# A minibinder against ureidoglycolate lyase

A phenylalanine on one strand of ureidoglycolate lyase offers a binder an aromatic surface flanked by charged side chains.

Target sequence: MRILSIEPLSKAAFAPFGEVIETEGSDYFMINGGSTRRYHALAEVQTSAPEDRAIVSIFVARALPMPLTIRMLERHPLGSQAFVPLRGNPFLIVVAPPGDAPRPEQVRVFLGNGRQGVNYQRGVWHHPVLALLDDDEFLVIDRSGAGPNCDEHFFGEDEQLLLHRP

Starting minibinder: SEYEQRRPFTLESMEAALKFFGEARARPDDRNSPAMRAGLRGVAESRKARLEKAAKKYGVPEEFEEFARRLERILQ

That residue, target F29, meets the binder's first helix, while the third helix runs from target P97 past Q121 to A41. The structures and binding effects described here are all computed predictions, not measurements.

## R to V at position 27

Grafting this loop edit onto the starting design greatly loosens its predicted grip. Binder R27 rests against target A13, near the like charge of R108. Valine removes that repulsion but yields no reliable pose, so arginine's reach may matter more.

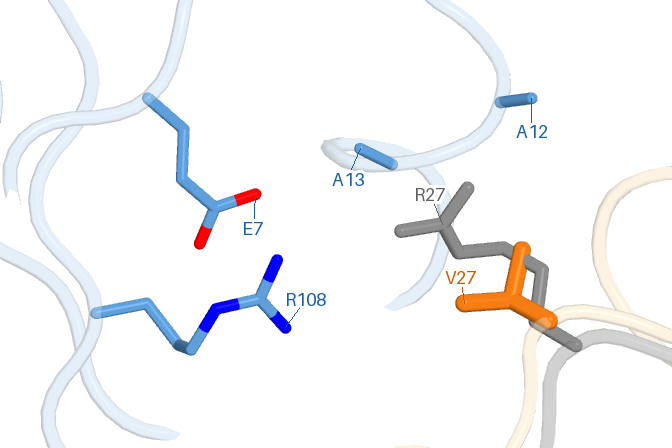
R to V at position 27, with the old side chain gray, the new one orange and target E7, A12, A13 and R108 blue. In every panel, a dashed line is a polar contact in that particular model; the text goes by what most predictions agree on, which may be fewer bonds.

## R to M at position 6

This first-helix edit sharply reduces predicted affinity. Binder R6 lies against target F29, close to the positive R38. Methionine might seem suited to the ring, but the complex becomes uncertain, and the contacts do not explain why.

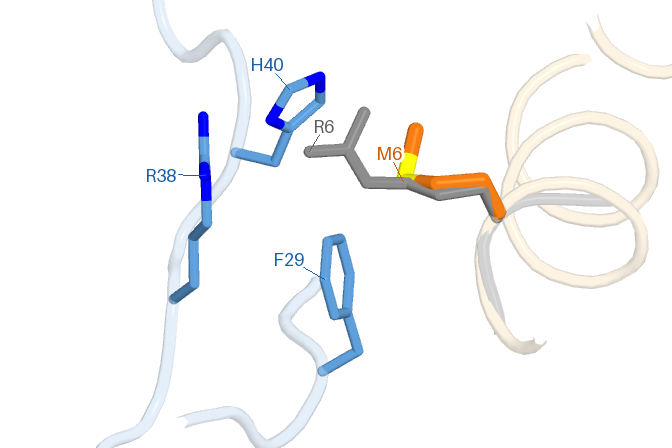
R to M at position 6, beside target F29, R38 and H40.

## F to Y at position 9, V to A at position 43

In the model, these edits make the binder far less sticky. Binder F9 nestles among target D27, Y28, F29 and H40, while third-helix V43 covers target G18 and Q121. Either the added hydroxyl or the lost bulk could explain the unsettled pose.

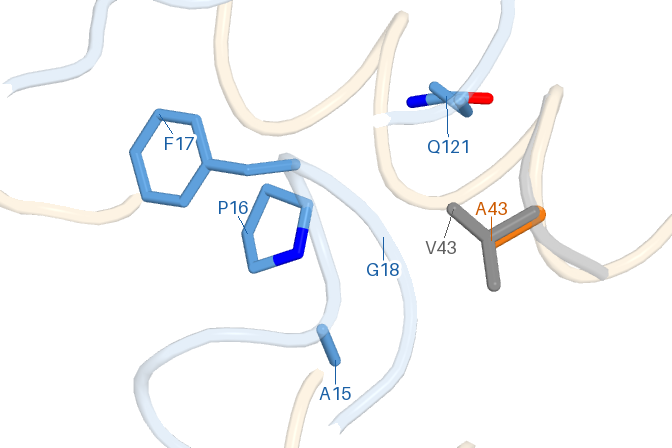
V to A at position 43, overlaid on the earlier pose near target G18 and Q121.

## Q to W at position 5, R to I at position 50

This variant is predicted to be strongly affinity-reducing. Binder Q5 and R50 hydrogen-bond to the target backbone at M30 and A41, respectively. Bulky tryptophan and nonpolar isoleucine may forfeit those bonds, though no dependable structure emerges to confirm it.

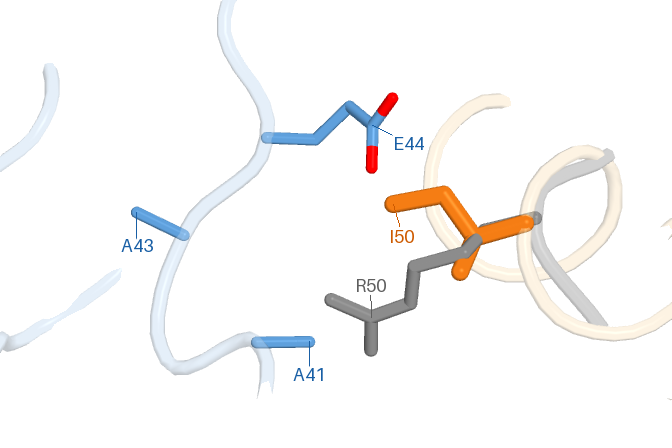
R to I at position 50, overlaid on the earlier pose near target A41, A43 and E44.

## R to E at position 6, R to A at position 47

For this pair, computed binding is much lower. Glutamate could in principle attract target R38, and binder R47 only grazes target E19. The binder nevertheless cannot be placed reliably, a result the contacts leave unexplained.

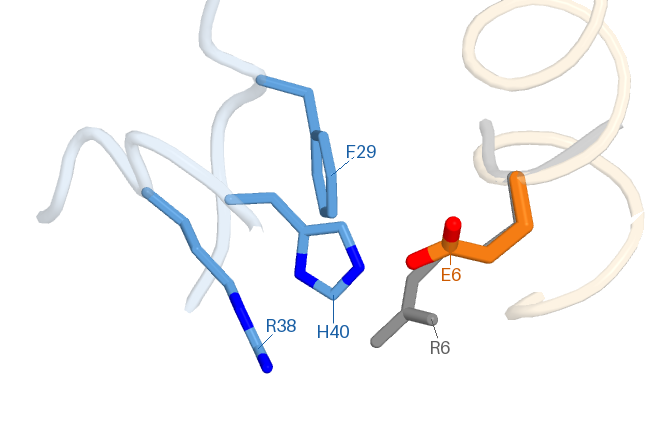
R to E at position 6, overlaid on the earlier pose near target F29, R38 and H40.

## R to F at position 6

The modelled effect of this edit is severely detrimental. Phenylalanine could stack with target F29, yet no convincing arrangement appears. Removing the positive charge near target R38 is evidently not enough.

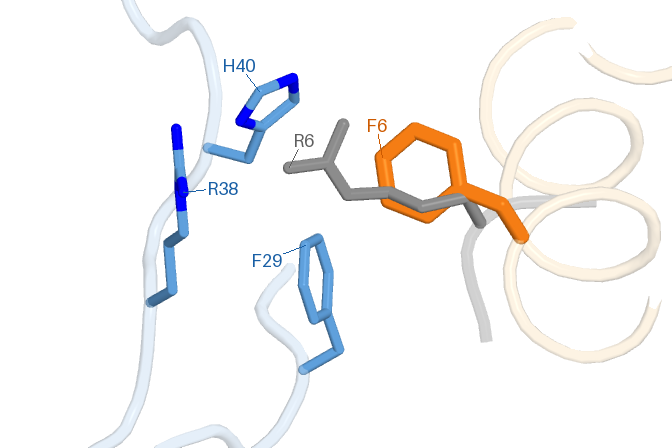
R to F at position 6, overlaid on the earlier pose near target F29, R38 and H40.

## F to D at position 9, M to L at position 36

Adding these edits greatly weakens the predicted hold. Aspartate puts a charge where binder F9 meets the target's aromatic patch, and leucine shortens a third-helix side chain spanning target P16, F17 and P97. Either could leave the binding mode undefined.

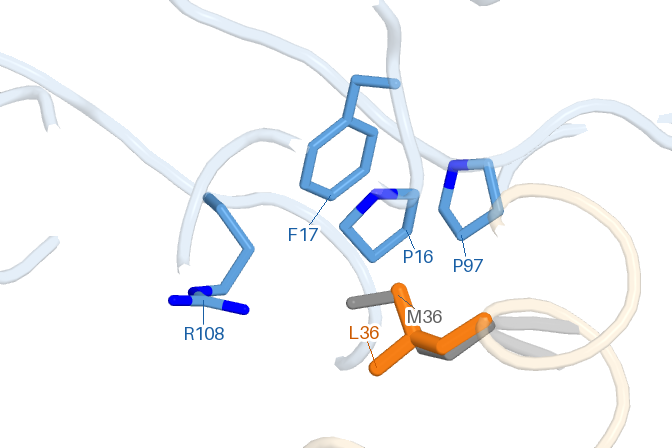
M to L at position 36, beside target P16, F17, P97 and R108.

## R to M at position 6, E to R at position 12

Together these edits enhance predicted affinity, replacing the start as the best design so far. Binder M6 contacts target F29 and H40. Further along the helix, E12 has no steady partner, whereas R12 forms a salt bridge with target D27.

Because methionine alone fares badly, the edit at position 12 accounts for the rescue, probably through charge complementarity. Whether methionine helps once R12 is present remains untested.

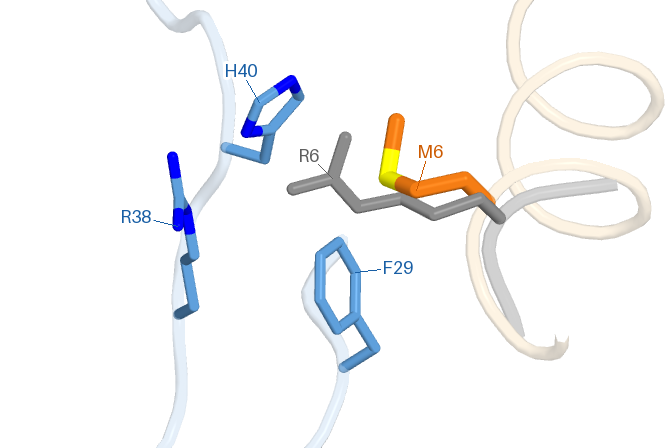
R to M at position 6, beside target F29, R38 and H40.

## D to V at position 30, R to Y at position 47

These edits render the modelled binder stickier, and both carry forward. Second-helix D30, initially paired with target R108, by now only brushes the target, and valine likewise just skims target P16. Binder Y47 lies against target E19, which arginine hardly reaches. The ring's packing plausibly helps, but neither edit is tested alone.

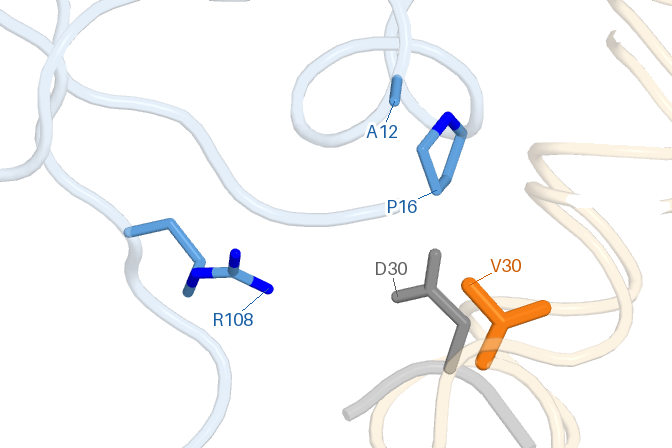
D to V at position 30, beside target A12, P16 and R108.

## D to W at position 29, A to M at position 35

This combination is affinity-reducing in the prediction and is set aside. Binder W29 spreads over target A13, P16, F17 and R108, while binder M35 extends beyond target P97 to R103 and Q106. The broader contact may not repay the loss of the salt bridge between binder D29 and target R108.

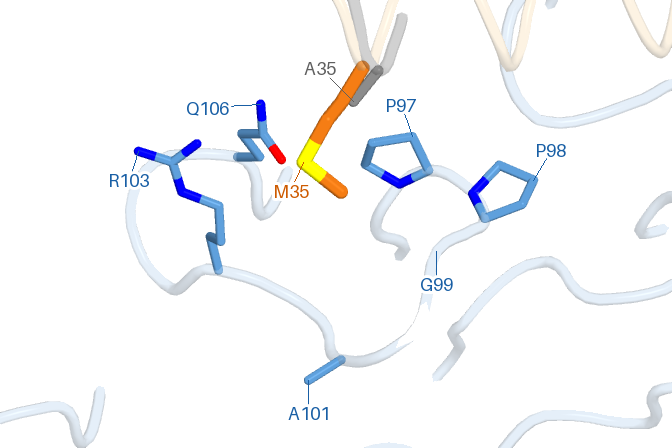
A to M at position 35, near target P97, R103 and Q106.

## M to H at position 6, L to I at position 40

Expected binding is far lower for this variant. Histidine brings polarity against target F29 and H40, while isoleucine, branched near the backbone, may fit poorly where binder L40 meets target A15. Without a trustworthy pose, the cause stays open.

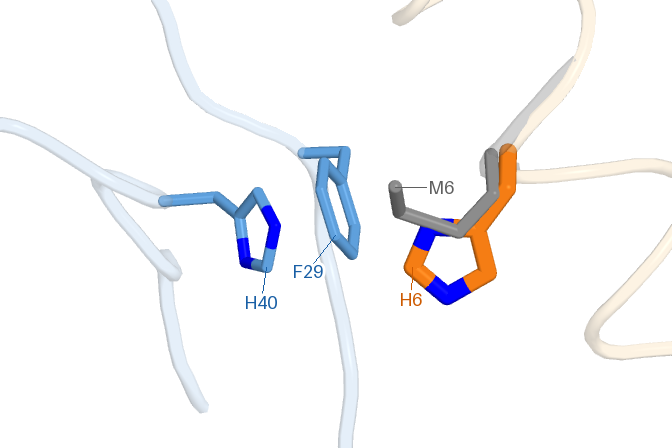
M to H at position 6, overlaid on the earlier pose near target F29 and H40.

## E to D at position 2, R to K at position 50

The predicted effect is about neutral, and neither edit is kept. The shorter binder D2 loses the salt bridge to target R38. Binder K50 loses the bridge to target E44 but retains the one to E19 and the backbone bond to A41, which may suffice.

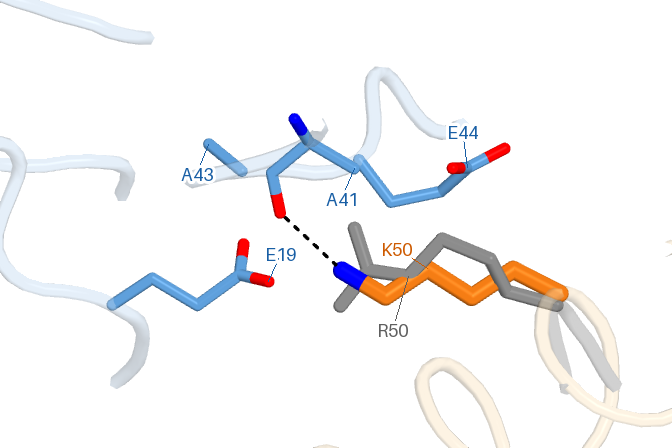
R to K at position 50, beside target E19, A41, A43 and E44.

## F to W at position 9

Grafting this edit onto the best design so far leaves its computed grip essentially unchanged, so F9 stays. Tryptophan keeps target F29 and H40 but trades D27 and Y28 for A41, and binder R12 loses its bond to the target Y28 backbone. Gains and losses may cancel.

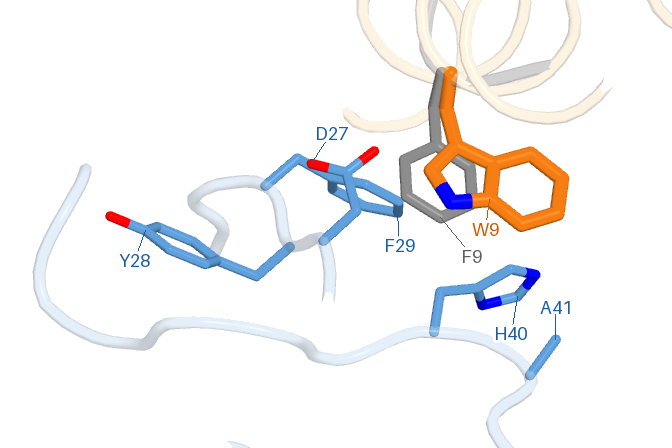
F to W at position 9, among target D27, Y28, F29, H40 and A41.

## G to I at position 39, R to M at position 50

These third-helix edits steeply reduce modelled affinity. Isoleucine may crowd target P16 and P98, which glycine only skirts, and methionine cannot reproduce arginine's salt bridges to target E19 and E44. No clear pose emerges, and either edit could be responsible.

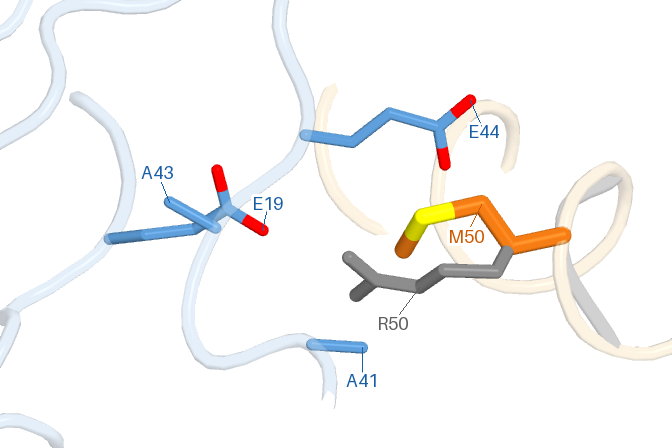
R to M at position 50, overlaid on the earlier pose near target E19, A41, A43 and E44.

## F to L at position 20

This first-helix edit is predicted to make the binder stickier, and it is retained. Leucine keeps contact with target K11 and A12 while releasing A15. Binder A24 now meets target A12, and binder R27 forms a salt bridge with target E7, suggesting that a smaller side chain lets its neighbours settle closer.

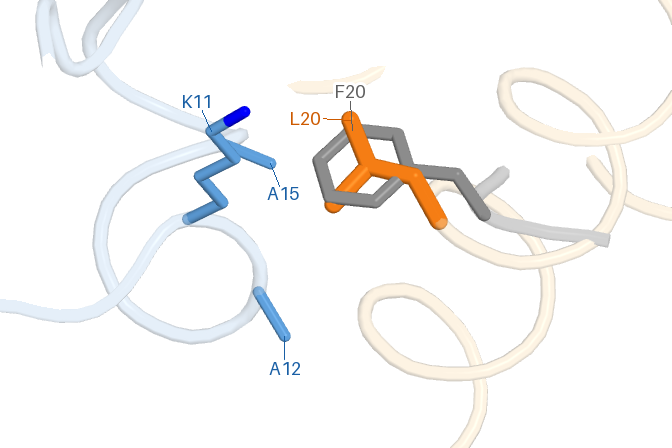
F to L at position 20, beside target K11, A12 and A15.

## L to E at position 20, R to F at position 27

This pair is computed to be strongly affinity-reducing. Glutamate puts a charge into the contact with target K11 and A12, and phenylalanine cannot form a salt bridge with target E7. Either might explain why the binder finds no definite placement.

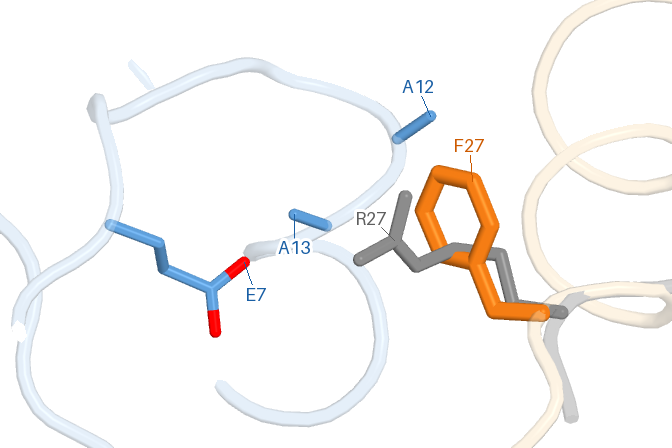
R to F at position 27, overlaid on the earlier pose near target E7, A12 and A13.

## S to Q at position 46

For this third-helix edit, predicted binding holds about steady, and serine stays. Glutamine hydrogen-bonds to target Q46, which serine now scarcely contacts, and the backbone at binder G39 and V43 bonds to target Q121. These bonds may merely replace ones made with water.

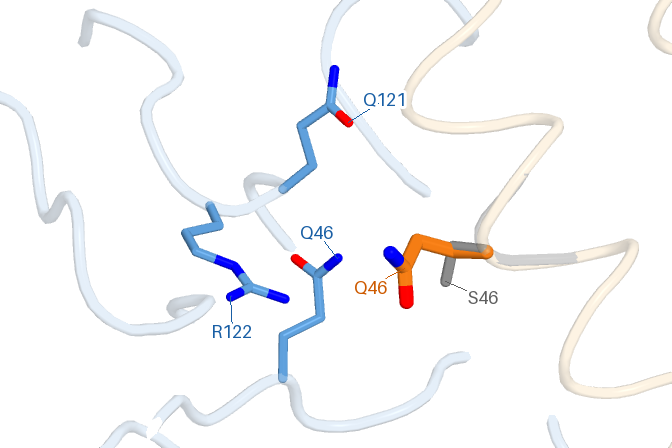
S to Q at position 46, beside target Q46, Q121 and R122.

## The resulting design

The best design overall carries M6, R12, L20, V30 and Y47, and is predicted to bind far better than the start, with a confidently modelled interface.

Final sequence: SEYEQMRPFTLRSMEAALKLFGEARARPDVRNSPAMRAGLRGVAESYKARLEKAAKKYGVPEEFEEFARRLERILQ

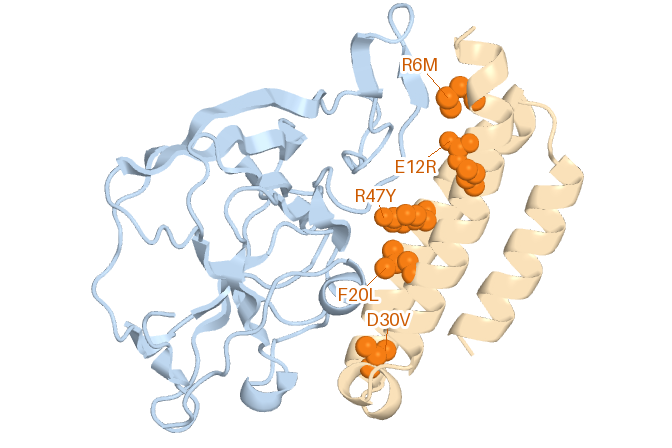
The final complex, with the target pale blue, the binder pale orange and side chains that differ from the start as orange spheres.

## What this target wants

The predictions favor nonpolar packing bordered by complementary charges. Around target F29, they favor an aromatic residue at binder position 9, either phenylalanine or tryptophan, and arginine at 12 facing target D27. Methionine at 6 is supported only alongside that arginine. Leucine outperforms phenylalanine at 20, against target K11 and A12.

On the third helix, binder M36, L40 and V43 supply hydrophobic contact, and Y47 covers target E19. Position 50 appears to suit a long positive side chain near target E19 and E44. Binder E2, R27 and D29 pair with target R38, E7 and R108, respectively.

The predictions disfavor variants that strip the charge from binder position 27, 29 or 50, or introduce an acid at 9 or 20, though most of that evidence comes from paired edits. Extra bulk or hydrogen bonds alone do not assure better predicted binding.